# A nanobody against a RelE/ParE family toxin: reshaping the paratope

The surface this binder covers is a mostly helical patch, greasy and finely textured. Small alanines and a glycine leave shallow ground between a leucine and a proline, with arginines at the margin. It belongs to a bacterial type II toxin-antitoxin system toxin of the RelE/ParE family, a class normally held in check by a partner antitoxin. The binder is a nanobody, a single antibody domain that reaches its target through three loops, CDR1 to CDR3. No binding was measured for anything described here: structures and effects alike are computed.

Target sequence: MFSIEYYNEAVQRDILALPAPLLARYAGLTRRMTIDGPNLAEPHTKAFGDGLFELRLKATNGIARVFYCTLVGRRIVMLHGSVKKTQTTPVRHRRLAEIRMRNVKKC

Starting nanobody: EVQLVESGGGLVQAGGSLGLSCSASGLISSFPLMGWYRQAPGKQREFVARILLDGGTKYADTVKGRFTISRDNAKNTVYLQMNSLKPEDTAVYYCSSYNDDATQYWGQGTLVTVSS

Numbering runs sequentially along each chain. In the starting model, the binder's Pro32 and Leu33 (CDR1) covered target residues Ala20, Leu23, Ala24, Ala27 and Gly28. From CDR2, Arg50 and Leu52 met Leu23, while Leu53 lay along Arg31. From CDR3, Tyr98 covered Ala20, Pro21 and Ala24, Ala102 touched Pro21 and Arg25, and the backbone of Asp100 hydrogen-bonded to Arg25. This was the first current lead.

## Pro32→Gly with Ala102→Ser

Pro32 in CDR1 rested on the target's Ala24, Ala27 and Gly28; Ala102 in CDR3 touched Pro21 and Arg25. This pair of substitutions is worth a look, because it was predicted to impair binding severely. The lead stayed as it was. The model found no dependable placement for the variant, so no new contacts can be read. Glycine's missing side chain and serine's added polarity may both have weakened a nonpolar contact.

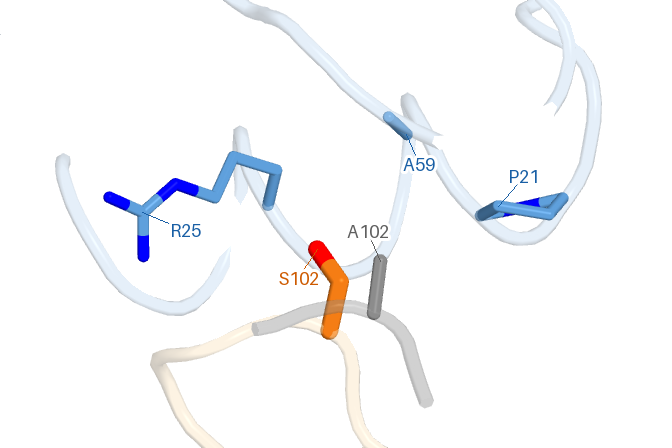
Ala102→Ser in close-up, with the old side chain gray, the new one orange and target residues Pro21 and Arg25 among those in blue. Dashes in these pictures mark polar contacts in a single prediction; only those that persist from model to model count as bonds in the text.

## Leu33→Asn with Ala102→Val

Leu33, in CDR1, sat against the target's Ala20, Leu23 and Ala24, and Ala102 against Pro21 and Arg25. The sequence containing both substitutions was predicted to bind the target far more loosely, and it was set aside. Its pose could not be trusted either. Asparagine is polar where leucine was greasy, a plausible source of trouble, though the trial cannot separate it from the valine.

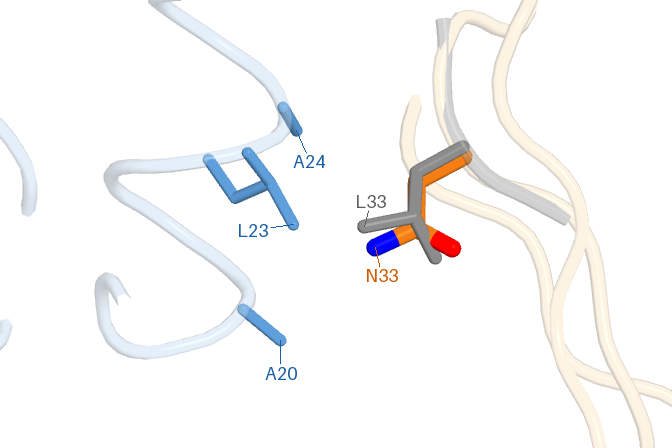
Leu33→Asn laid onto the earlier design's pose, with target residues Ala20, Leu23 and Ala24.

## Leu53→Pro with Tyr98→His

Leu53 in CDR2 lay along the target's Arg31, while Tyr98 in CDR3 spread over Ala20, Pro21 and Ala24. In simulations of the complex, this variant was predicted to bind much less favorably than the current lead, which was kept. No reliable arrangement emerged. Histidine is smaller and more polar than tyrosine, and proline is rigid; either could have cost the fit.

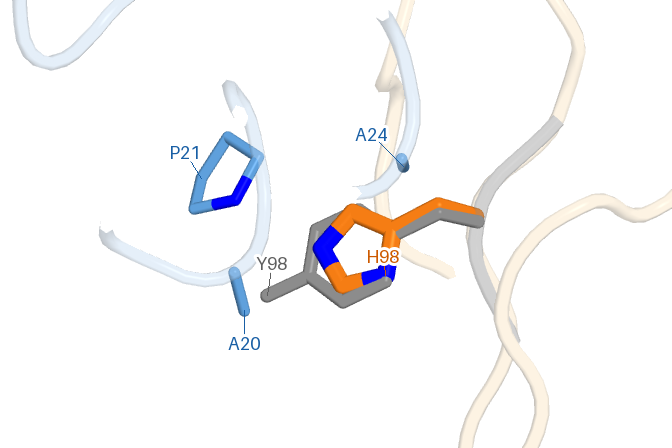
Tyr98→His laid onto the earlier design's pose, with target residues Ala20, Pro21 and Ala24.

## Leu33→Ile with Leu53→Tyr

Here Leu33, set against the target's Ala20, Leu23 and Ala24, changed together with Leu53, the neighbor of Arg31. Benchmarked against the current lead, the variant ranked far lower for predicted binding and was not carried forward. The model again gave no trustworthy contacts. Isoleucine is as greasy as leucine but branches differently, so shape may matter at position 33; the bulkier Tyr53 could equally be to blame.

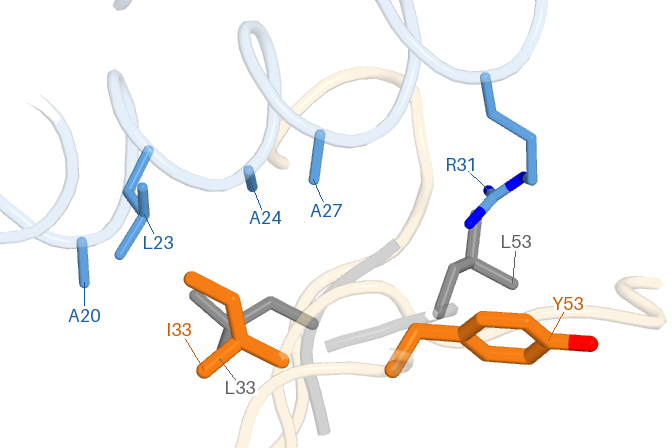
Leu33→Ile and Leu53→Tyr in close-up, with target residues including Ala20, Leu23, Ala24 and Arg31.

## Leu53→Ile with Tyr98→Arg

Leu53 touched the target's Arg31, and Tyr98 covered Ala20, Pro21 and Ala24. Here's what the two substitutions were predicted to do to this binder: they lowered affinity by a wide margin. The lead did not change. With no settled pose, the contacts offer no explanation. Arginine brings charge in place of an aromatic ring facing a nonpolar patch, the more drastic of the two changes.

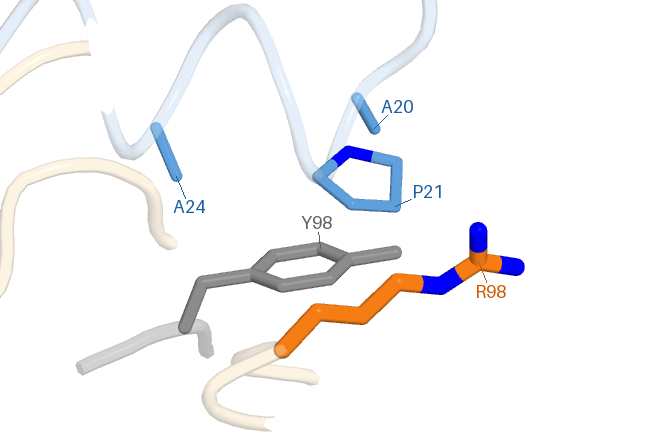
Tyr98→Arg laid onto the earlier design's pose, with target residues Ala20, Pro21 and Ala24.

## Leu33→Ser with Arg50→Thr

Leu33 met the target's Ala20, Leu23 and Ala24, and Arg50, in CDR2, met Leu23. Basically, this pair was predicted to push binding downward, plainly though not drastically, and the lead was retained. Ser33 kept only Ala24, and Thr50 just grazed Leu23. The whole pose shifted: the binder's Lys58 gained a side-chain hydrogen bond to the backbone of Leu18, but Pro32 let go of Ala24, and Tyr98 of Ala20 and Pro21. Two shorter side chains probably left the greasy patch poorly filled.

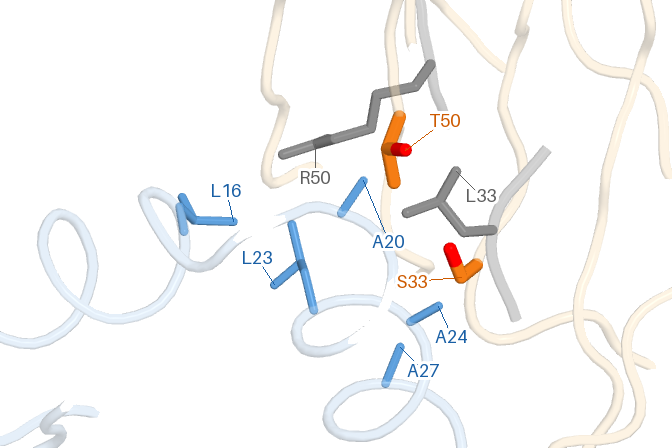
Leu33→Ser and Arg50→Thr in close-up, with target residues including Leu16, Ala20, Leu23 and Ala24.

## Arg50→His with Leu52→Arg

Both residues sit in CDR2, and both touched the target's Leu23. This double substitution is worth a look, because it was predicted to impair binding, again by a plain margin. The lead held. His50 kept only a faint touch on Leu23, whereas Arg52 reached across Leu16, Leu23 and Ala27. Ala102 lost Arg25. The broader reach of Arg52 evidently did not compensate, perhaps because a charged group suits nonpolar neighbors poorly.

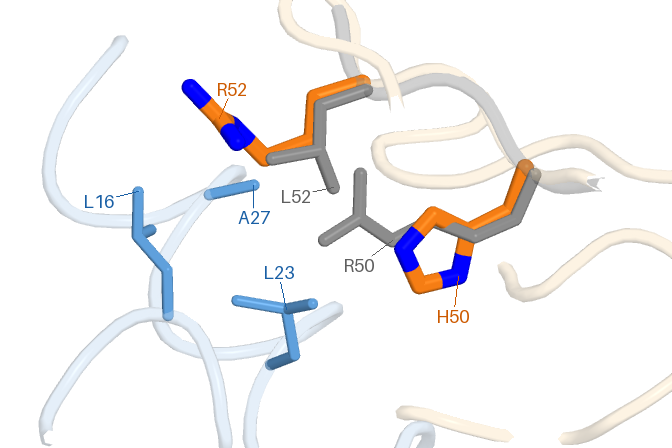
Arg50→His and Leu52→Arg in close-up, with target residues Leu16, Leu23 and Ala27.

## Leu33→Ser with Asp100→Arg

Leu33 rested on the target's Ala20, Leu23 and Ala24; Asp100, in CDR3, gave a backbone hydrogen bond to Arg25. The sequence containing both substitutions was predicted to bind the target far more loosely and was dropped. The model could not place it with confidence. A likely factor is charge, since the new arginine would sit near the target's own Arg25, but Ser33 may share the blame.

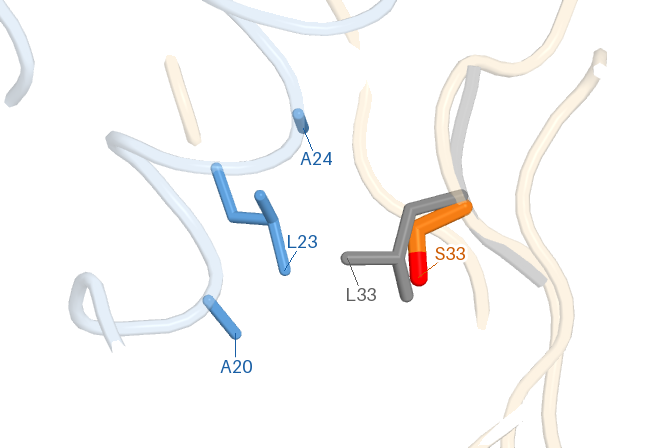
Leu33→Ser laid onto the earlier design's pose, with target residues Ala20, Leu23 and Ala24.

## Leu52→Ile with Gly56→Leu

Leu52 touched the target's Leu23, while Gly56, further along CDR2, had no steady contact. In simulations of the complex, this variant was predicted to bind far more favorably than the current lead, and both substitutions were carried forward. Ile52 now met Leu16, Leu23 and Ala27, and Leu56 covered Tyr6, Gln12 and Leu16. Arg50 also gained a side-chain hydrogen bond to the backbone of Leu18. The new greasy side chain at 56 probably helped by covering surface that glycine left open, although the pair was tested only together.

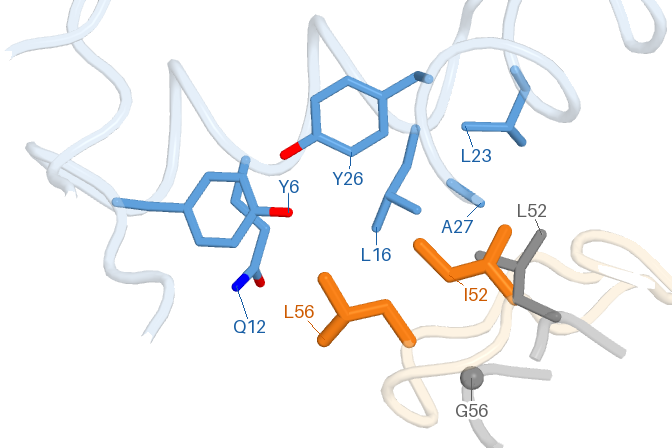
Leu52→Ile and Gly56→Leu in close-up, with target residues including Tyr6, Gln12, Leu16, Leu23 and Ala27.

## Leu53→Ile with Ala102→Val

Leu53 lay along the target's Arg31, and Ala102 touched Pro21 and Arg25. Benchmarked against the current lead, the variant ranked higher for predicted binding, by a plain margin, and became the new lead. Ile53 kept Arg31. Val102 held Pro21 and Arg25 and added Ala24, although Pro32 lost its own touch on Ala24. Valine's larger nonpolar side chain is a reasonable explanation, but the contribution of Ile53 was not isolated.

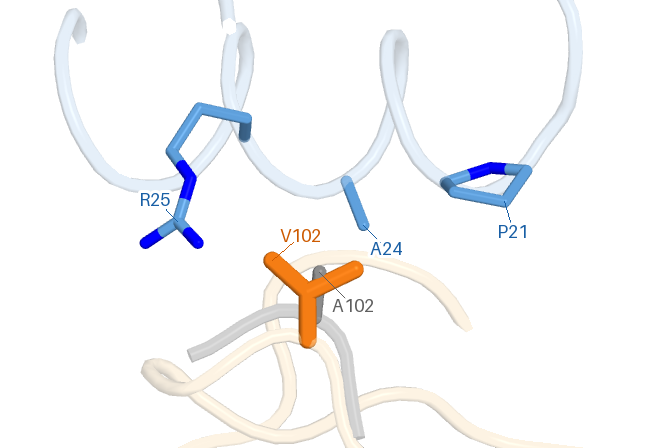
Ala102→Val in close-up, with target residues Pro21, Ala24 and Arg25.

## Ile52→His with Tyr98→Thr

Ile52 now sat on the target's Leu23 and Ala27, and Tyr98 still covered Ala20, Pro21 and Ala24. Here's what these substitutions were predicted to do to this binder: they lowered affinity sharply, so the lead stood. The pose was too uncertain to read. Both changes put a more polar side chain on a greasy surface, and threonine also gives up the aromatic ring.

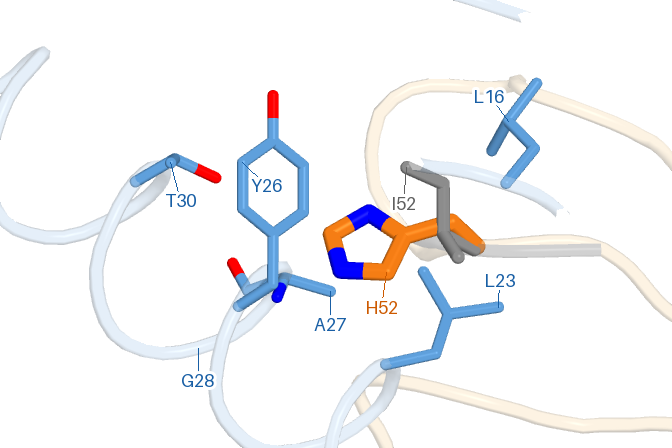
Ile52→His laid onto the earlier design's pose, with target residues including Leu16, Leu23 and Ala27.

## Pro32→Leu with Leu56→Tyr

Pro32 touched the target's Ala27 and Gly28, and Leu56 covered Tyr6, Gln12 and Leu16. Basically, this pair was predicted to push binding steeply downward, and neither change was kept. Leu32 held the same two residues, while Tyr56 kept Gln12 and Leu16 but lost Tyr6. Elsewhere Ile52 lost Ala27, and the backbone hydrogen bond from Asp100 to Arg25 disappeared. These losses point the right way but do not fully explain so large a drop.

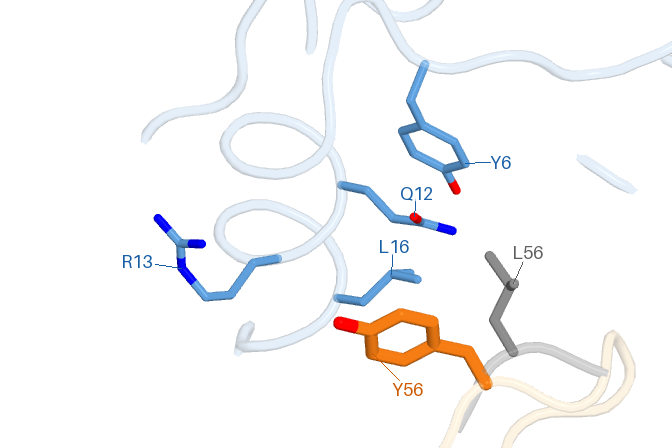
Leu56→Tyr in close-up, with target residues including Tyr6, Gln12 and Leu16.

## Leu33→Phe with Val102→Ser

Leu33 rested on the target's Ala20, Leu23 and Ala24, and Val102 on Pro21, Ala24 and Arg25. This pair is worth a look, because it was predicted to impair binding severely; the lead was unchanged. Phe33 touched the same three residues as leucine had. Ser102 kept Pro21, adding a side-chain hydrogen bond to its backbone, but lost Ala24 and Arg25, and Arg50 lost its bond to Leu18. Serine's smaller nonpolar surface may be part of the cause; the contacts show no clear fault in Phe33.

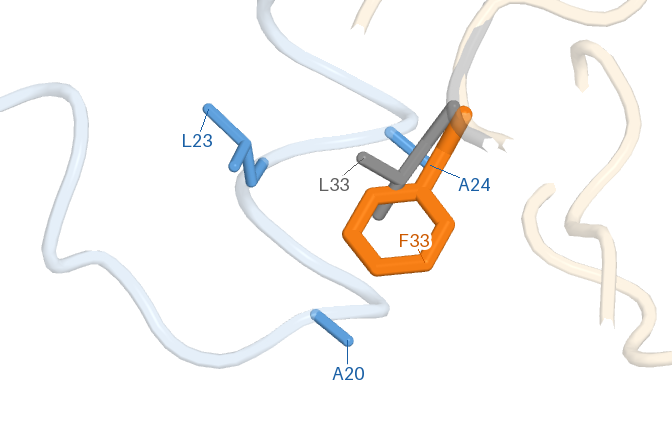
Leu33→Phe in close-up, with target residues Ala20, Leu23 and Ala24.

## Leu33→Thr with Tyr98→Arg

Both residues served the same patch: Leu33 on the target's Ala20, Leu23 and Ala24, Tyr98 on Ala20, Pro21 and Ala24. The sequence containing both substitutions was predicted to bind the target far more loosely, and the lead remained. No credible pose was returned. Swapping two largely nonpolar side chains for a polar one and a charged one probably suited this patch badly.

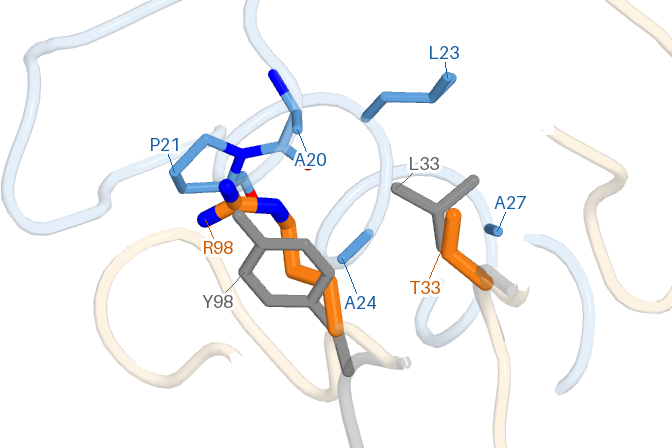
Leu33→Thr and Tyr98→Arg laid onto the earlier design's pose, with target residues including Ala20, Pro21, Leu23 and Ala24.

## Phe31→Leu with Lys58→Tyr

Phe31, in CDR1, had no steady contact, and Lys58, in CDR2, touched the target's Ala17. In simulations of the complex, this variant was predicted to bind more favorably than the current lead, by a plain margin, and both changes were adopted. Leu31 still made no steady contact. Tyr58 covered Leu16 as well as Ala17, and Arg50 added Ala20, while the backbone hydrogen bond from Asp100 to Arg25 was lost. Tyrosine's aromatic ring probably suits this nonpolar spot better than a charged lysine, but the effect of Leu31 remains unknown.

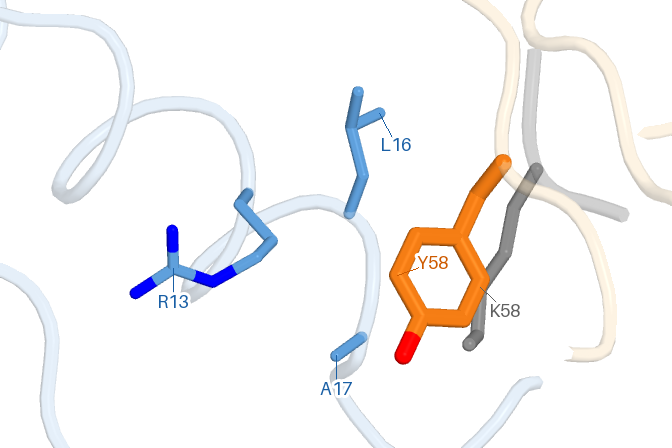
Lys58→Tyr in close-up, with target residues Arg13, Leu16 and Ala17.

## Ile53→Pro with Tyr98→Arg

Ile53 lay along the target's Arg31, and Tyr98 covered Ala20, Pro21 and Ala24. Benchmarked against the current lead, the variant ranked far lower for predicted binding and was rejected. The model settled on no firm pose. As before, a charged side chain in place of the ring is a likely contributor, with the rigid proline a second suspect.

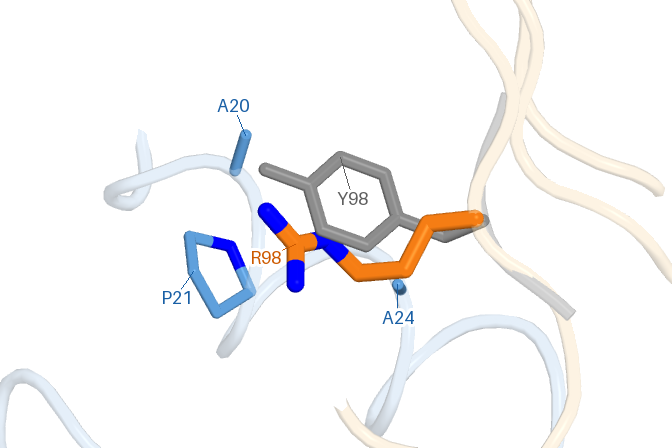
Tyr98→Arg laid onto the earlier design's pose, with target residues Ala20, Pro21 and Ala24.

## The resulting design

The overall best was therefore the variant that introduced Leu31 and Tyr58, built on Ile52, Leu56, Ile53 and Val102. It was predicted to bind far better than the starting nanobody, through a confidently modelled interface.

Final nanobody: EVQLVESGGGLVQAGGSLGLSCSASGLISSLPLMGWYRQAPGKQREFVARIIIDGLTYYADTVKGRFTISRDNAKNTVYLQMNSLKPEDTAVYYCSSYNDDVTQYWGQGTLVTVSS

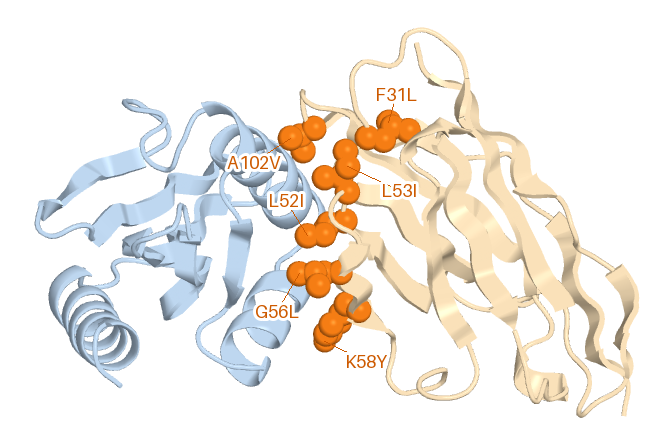
The whole final complex, with the target pale blue, the binder pale orange and the side chains that differ from the start shown as orange spheres.

## What this surface wants from a binder

The predictions favor a greasy, closely fitted paratope. At its center, Leu33 and Tyr98 cover the target's Ala20, Pro21, Leu23 and Ala24. Every replacement tried at either position came out worse, whether polar, charged or, at 33, still nonpolar. Each was paired with another change, so the case for keeping both is strong but not proven.

CDR2 offers the room to grow. Nonpolar side chains at 52 and 56 are favored against Leu16, Leu23, Ala27 and Tyr6, and an aromatic at 58 against Leu16 and Ala17. Arginine or histidine at 52 accompanied losses, as did tyrosine at 56. Arg50 is worth keeping: in the final model its side chain hydrogen-bonds to the backbone of Leu16 and Leu18, and both shorter replacements came with weaker predicted binding. At 53, isoleucine is compatible with good binding along Arg31, while proline and tyrosine appeared only in poor variants.

In CDR3, valine at 102 fits the stretch from Pro21 to Arg25, but it did not rescue a variant carrying Asn33, and serine there fared badly twice. The backbone hydrogen bond from Asp100 looks dispensable, since a better variant lacked it, yet arginine at 100 remains a doubtful choice beside Arg25. Pro32 is best left alone, as neither glycine nor leucine was part of a gain.

Above all, the predictions advise against placing polar or charged side chains over the alanine-rich center, and favor extending nonpolar contact toward Leu16 and Tyr6.